# Substitutions in a minibinder against a Lactococcus DUF2513 protein

The target is a DUF2513 domain-containing protein from Lactococcus.

Target sequence: MKLNPECIRDVMLDLEENLDVRGGLMLVPALEKGELKRIKKHNFEDIIYTCKKLNEANFISFSTNICAAPNPYVFSKVGTITWSGHQFLDDIRDEKVWRDVKQTASKVSSVSIPILQQISAAVIARFLGLA

Starting binder, the first template: SNNLKIKSVEKKGKELVITFEDGSEYTIPIKEFKKKGDTYYLKAKKDFKGLKITIEVFKDKKKNPILRLITEKKSGKKYVSDSKLPDKGVNLN

Structure prediction before any mutation:
């Protein structure tokens, strides 16, 4: 399974809008209530995979009670967006930046989060006239 | 490293409330609560993305409370997972 850059940004934006500072967010209930407007268009497996990779990258905290896949009640919680997660989201938030990031990322069959960060930094530097 | 362990399950009206050890809650609307002997059988009110959800709560041979989550695809294929609960974690009266 490979990362989808659209799913990454959609997850981060939906989490920023919906995380409760006290309790985090239970993914499946939030999806069922329609609170996660962007990520509902993605496959559930892609959403879970994206959250796992964002946690491994230390951009979010992600907890699950793992059961046999594909279980839609894999009890999954995002506790917070980390400091580095917020910096990453700020880099990719602007739609002009994001368009160019996606265009560059599409030249490879698969992209990792560290590579997406490098692409984002290069695009921002170009927009600011530093490159 | 972030495992979400179940602390308790509780019936609140027509809902099953699952509480995790970190204090978070998961609420499932239930259309059917049945008890047969010492086993509870619960059917989720709505399918999720075409999956039928059934929950069983029972005690294993060692008297440990178990929550069994059963998901069924439209094809009829079933997935079963068991989670051990604390001894006083079942409140389904």
């Amino acid at each position: 399974m490979k990362l989808n850059p659209e799913c990454i940004r959609d997850v981060m934006l939906d989490l920023e809008e919906n995380l409760d500072v006290r309790g985090g967010l239970m993914l499946v209930p939030a999806l069922e209530k329609g609170e996660l407007k962007r990520i509902k268009k993605h496959n559930f497996e892609d959403i879970i995979y994206t959250c796992k990779k964002l946690n491994e990258a230390n951009f979010i905290s992600f907890s699950t009670n793992i059961c046999a896949a594909p279980n839609p009640y894999v009890f999954s919680k995002v506790g917070t967006i980390t400091w580095s997660g917020h910096q990453f989201l700020d880099d990719i938030r602007d739609e002009k930046v994001w368009r160019d990031v996606k265009q560059t990322a599409s030249k490879v069959s698969s992209v990792s989060i560290p590579i997406l960060q490098q692409i984002s930094a290069a695009v921002i530097a170009r927009f600011l006239g530093l490159a | 490293s972030n495992n979400l362990k179940i602390k308790s399950v509780e019936k609140k009206g027509k809902e099953l409330v699952i509480t995790f050890e970190d204090g978070s809650e998961y609420t499932i609307p239930i259309k059917e609560f049945k008890k047969k002997g010492d086993t509870y059988y619960l059917k989720a009110k709505k399918d999720f993305k075409g999956l039928k959800i059934t929950i069983e709560v029972f005690k294993d041979k060692k008297k440990n409370p178990i929550l069994r989550l059963i998901t069924e695809k439209k094809s009829g294929k079933k997935y079963v997972s068991d989670s051990k609960l604390p001894d006083k974690g079942v409140n389904l009266n």

All structures and effects on binding are computed predictions, not measurements.

## Y26K/L51W/S81G

Suppose Y26K/L51W/S81G were introduced into the binder. What would happen to its binding?

It would probably weaken greatly. In the template, these strand residues meet largely nonpolar surface: Y26 touches target M26, V28, P29 and F75, L51 touches target P72, and S81 touches target C67. The variant cannot be placed reliably. A charged lysine plausibly suits the tyrosine's site poorly, but no substitution can be blamed alone.

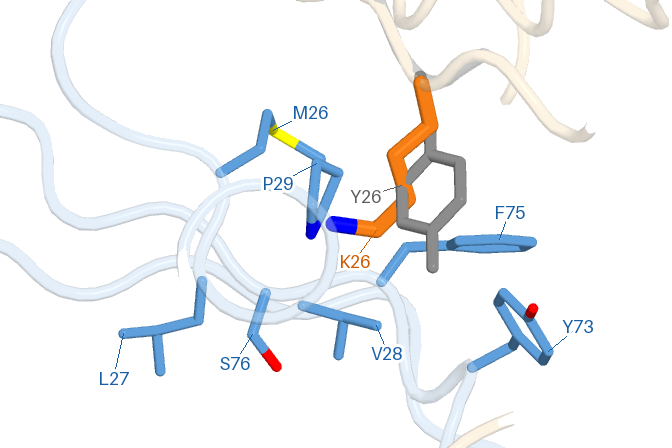
Y26K overlaid on the template's pose, with the old side chain gray, the new one orange, and target residues including M26, V28, P29 and F75 blue. Each close-up shows one of several predicted models, with close polar atoms joined by dashes; a bond that most other predictions lack is treated as absent in the text.

## L51T

Would L51T be considered an affinity-maturing change?

No, predicted affinity stays about flat, and the template is kept. Threonine gives up leucine's contact with target P72, and binder T71 also loses touch with that proline. These contacts appear dispensable here.

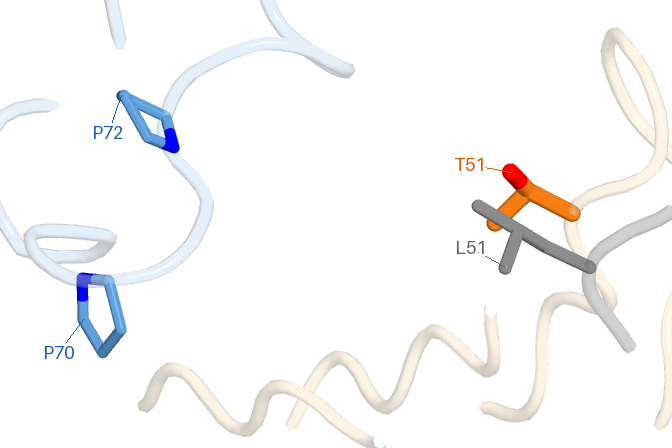
L51T near target P70 and P72.

## L4Q

What is the binding outcome of L4Q?

A predicted reduction. Binder L4, in a loop, lies against target S63, T64, F75 and K77, while its backbone hydrogen-bonds to T64 and N65. With glutamine, no dependable pose emerges. Leucine's nonpolar bulk may seat the loop for those bonds.

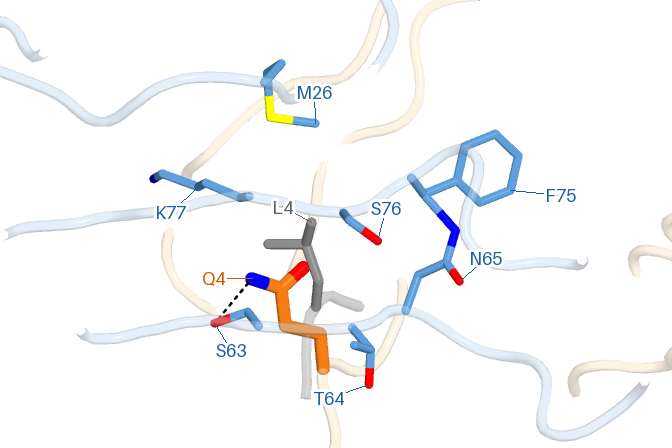
L4Q among target S63, T64, N65, F75 and K77.

## S24D/T71V/S83D

Suppose the binder carried S24D/T71V/S83D. How would its binding respond?

It would likely improve greatly, and this variant becomes the template. All three positions lie on strands. D24 keeps serine's contact with target K77, adds a salt bridge to it and reaches target M26. V71 touches target V74 as well as P72, and D83 preserves the hydrogen bond to target N65. Elsewhere, binder K46 gains a salt bridge with target E32.

Pairing charges and swapping a hydroxyl for a methyl beside nonpolar residues could both help, though their contributions cannot be separated.

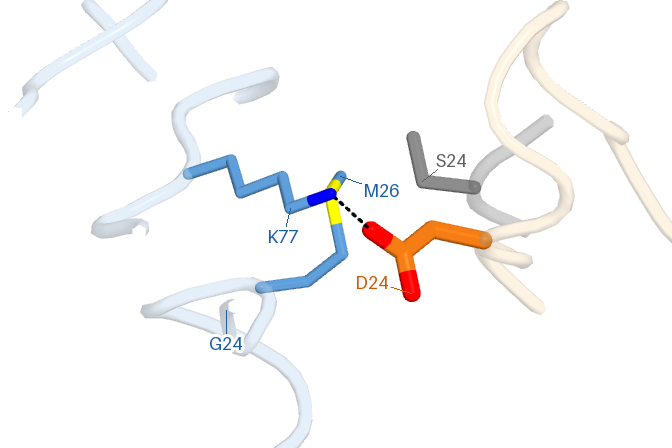
S24D beside target G24, M26 and K77.

## N2H/F48E/I53V

Would N2H/F48E/I53V mature the binder's affinity?

No, it sharply erodes predicted affinity, leaving the pose uncertain. In the template, loop residue N2 only grazes the target, while on the strands F48 rests against target V28, L31, E32 and F44, and I53 against target V74. Glutamate in an oily patch beside acidic E32 is a reasonable suspect, but it is not tested alone.

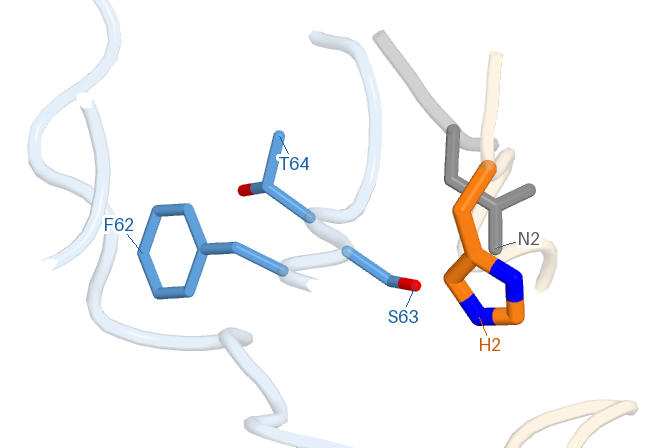
N2H overlaid on the template's pose, near target F62, S63 and T64.

## L4P

What does L4P do to binding?

It brings a large predicted reduction. Leucine contacts target M26, T64, N65, S76 and K77, whereas proline touches only target F75. The backbone hydrogen bonds to T64 and N65 disappear, perhaps because proline lacks an amide hydrogen and restricts the loop's shape.

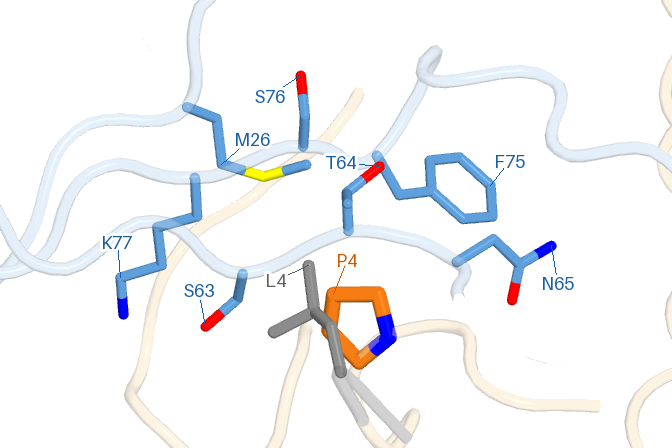
L4P with target M26, T64, N65, F75 and K77.

## Y79D

Suppose Y79D were introduced. What would happen to binding?

It would probably weaken severely. Binder Y79 extends from a strand onto target P70 and P72, and aromatic rings generally stack well on prolines. A short, charged aspartate presumably cannot replace that surface, and the variant has no reliable placement.

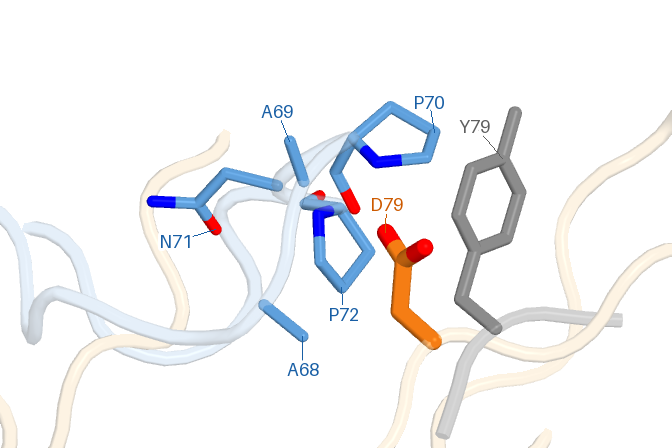
Y79D overlaid on the template's pose, by target A69, P70 and P72.

## F48I

Is F48I an affinity-maturing change?

No, modelled affinity falls steeply. Isoleucine still meets target V28, L31 and E32 but misses F44, and binder L4 loses its hydrogen bond to target N65. Being nonpolar seems insufficient here without the ring's reach.

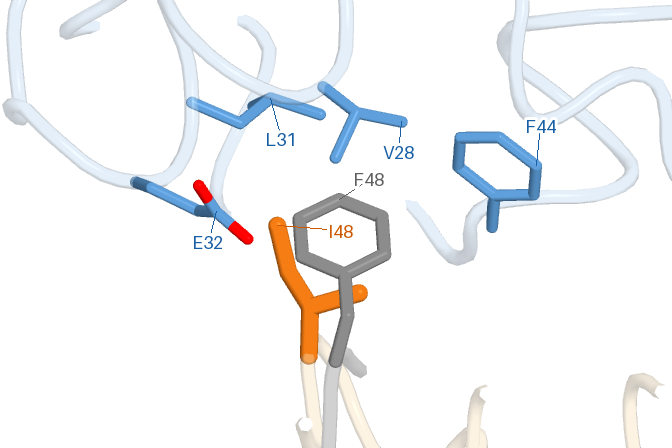
F48I facing target V28, L31, E32 and F44.

## K49M

What is the binding outcome of K49M?

A predicted improvement, which the template takes on. In this binder loop, lysine hydrogen-bonds to the backbone of target K40 and H42 and touches N43 and F44. Methionine keeps just the F44 contact. Lost contacts do not explain a gain, though an uncharged side chain may sit more comfortably on that ring.

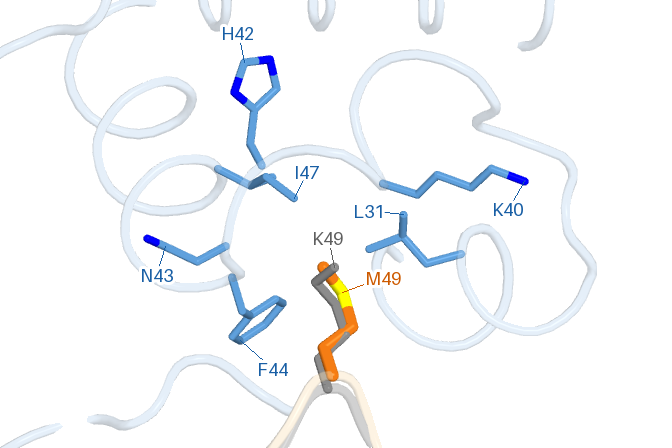
K49M near target K40, H42, N43 and F44.

## D47K

Suppose the binder carried D47K. How would its binding change?

Probably very little, and the template keeps aspartate. Neither side chain at this strand position engages the target consistently, which may be why the charge reversal is tolerated.

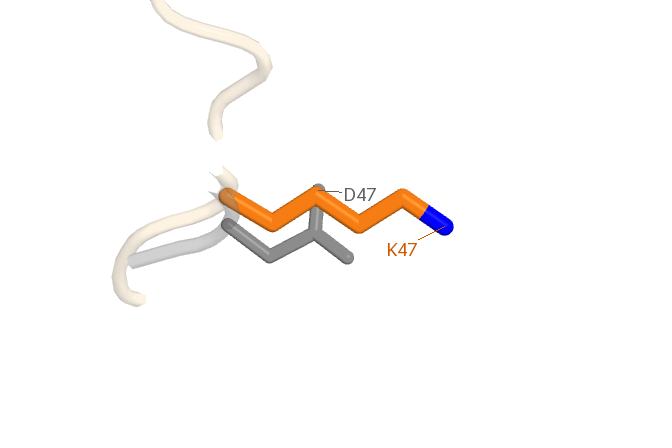
D47K, with no target residue close enough to draw.

## L4S

Would L4S count as affinity-maturing?

No, it is expected to erode affinity heavily. Leucine spans target M26, S63 to N65, S76 and K77, while the serine variant finds no trustworthy pose. Serine can form the same backbone bonds in principle, so the side chain itself appears to matter.

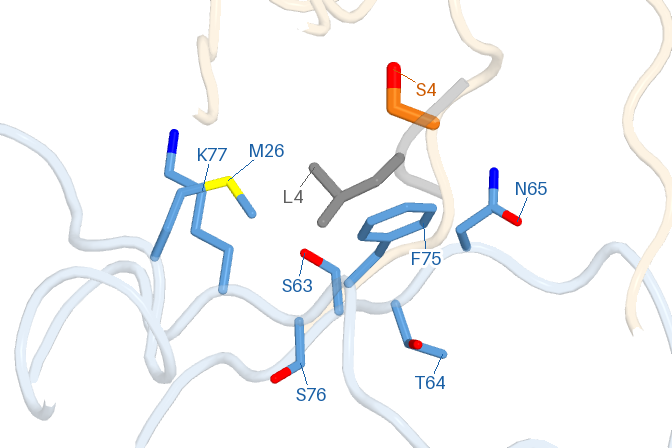
L4S overlaid on the template's pose, among target M26, T64, N65 and K77.

## L4T/M49L/S81V

What is the effect of L4T/M49L/S81V on binding?

A large predicted reduction. Binder T4 hydrogen-bonds to target N65 but loses leucine's packing and the backbone bond to target T64. L49 still touches target F44. V81 meets target I66, A68 and P72 where serine met C67 and A68, and binder D83 loses its bond to N65. The other position 4 variants make L4T a likely cause, without clearing its companions.

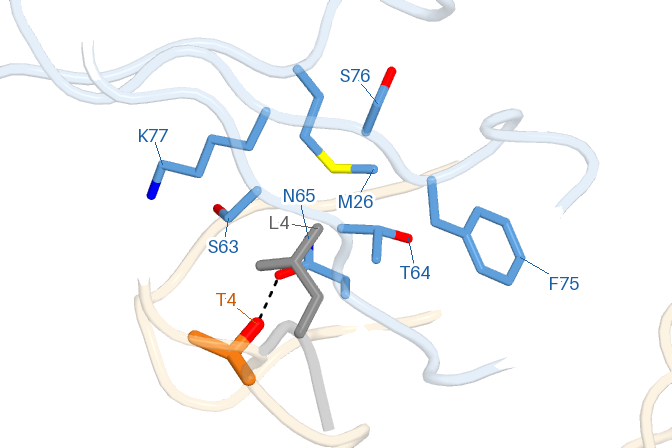
L4T with target M26, T64, N65 and K77.

## I55F

Suppose I55F were introduced. What would become of binding?

It would probably weaken greatly. Both side chains reach target F75 from a binder strand, and the variant even adds contacts from binder I6, L67 and L69. However, binder L4 loses its hydrogen bond to target N65, and binder K46 its salt bridge with target E32. The larger ring may push the interface out of register.

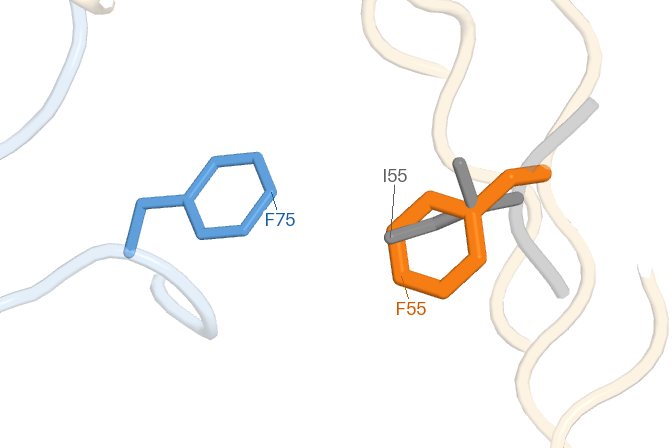
I55F beside target F75.

## F20I

Would F20I mature affinity?

No, computed affinity drops sharply. Binder F20, on a strand, presses against target M26 and F75, which isoleucine only brushes. Binder V71 and Y79 also lose contact with target V74 and P72, respectively, suggesting that the ring supports the wider fit.

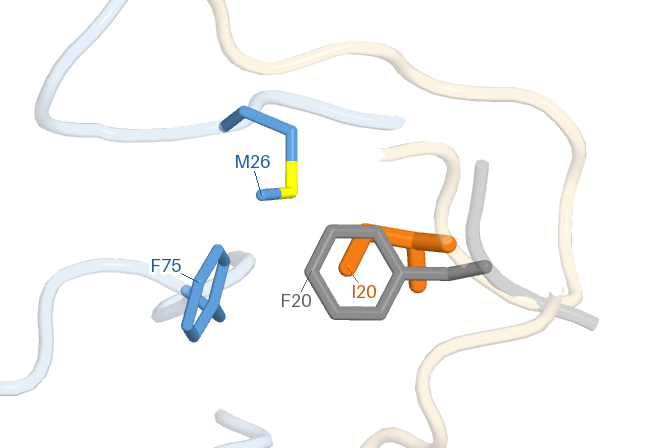
F20I next to target M26 and F75.

## N2D/V71T/D83A

What is the binding outcome of N2D/V71T/D83A?

A large predicted reduction. Binder D2 retains the backbone hydrogen bond to target S63. T71 merely skims target P72 and V74, where valine sat closely, and A83 cannot make aspartate's hydrogen bond to target N65. Binder K46 also loses its salt bridge to target E32. Positions 71 and 83 look the likelier causes, though neither is isolated.

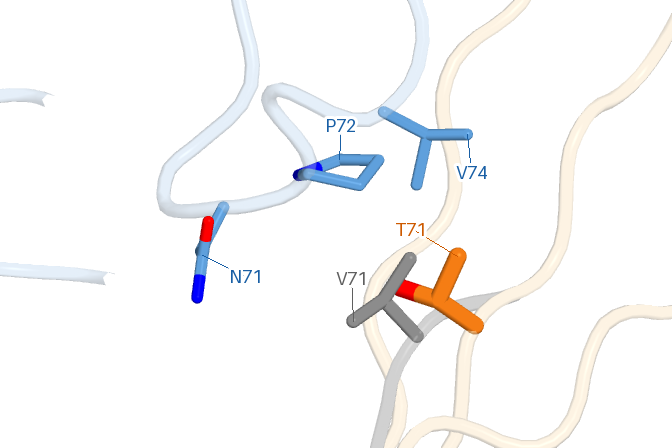
V71T near target N71, P72 and V74.

## I28S

Suppose I28S were introduced. What would happen to binding?

It would likely improve, and the variant becomes the template. Neither residue at this strand position holds a lasting contact with the target, although binder L67 now reaches target F75. The effect may be indirect, and the contacts leave its cause unclear.

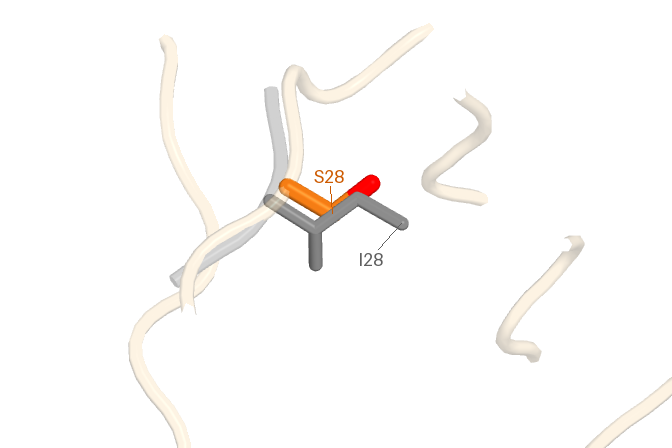
I28S, with no target residue near enough to show.

## What this target wants from a binder

The best design carries S24D/I28S/K49M/T71V/S83D and is predicted to bind far better than the starting binder.

Its sequence: SNNLKIKSVEKKGKELVITFEDGDEYTSPIKEFKKKGDTYYLKAKKDFMGLKITIEVFKDKKKNPILRLIVEKKSGKKYVSDDKLPDKGVNLN

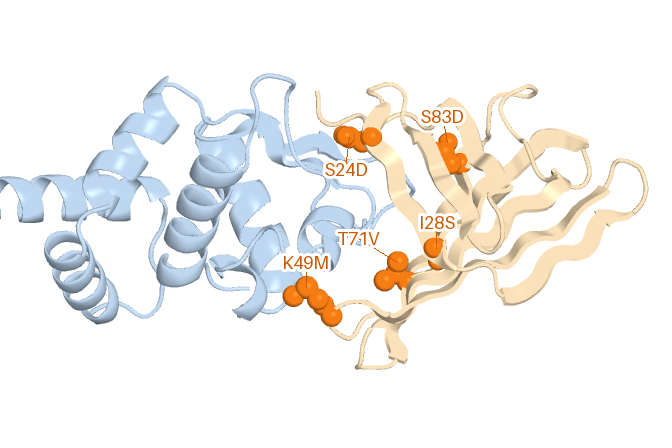
The whole complex, with the target pale blue, the binder pale orange and the side chains of S24D/I28S/K49M/T71V/S83D as orange spheres.

The predictions favor leucine at binder position 4, with its backbone bonded to target T64 and N65. They also favor aromatic rings on the nonpolar patches: binder F20 on target M26 and F75, F48 reaching target F44, and Y79 on target P70 and P72. Methionine is preferred to lysine at binder position 49, and isoleucine to phenylalanine at 55.

On evidence from combined substitutions only, they favor binder Y26 by target V28 and F75, an acid at 24 facing target K77, valine at 71 against target P72 and V74, and a hydrogen-bond partner at 83 for target N65. Serine is favored at binder position 28 despite making no steady contact.

The predictions argue against polar residues or proline at position 4, against removing the rings at 20, 48 and 79, and against extra bulk at 55.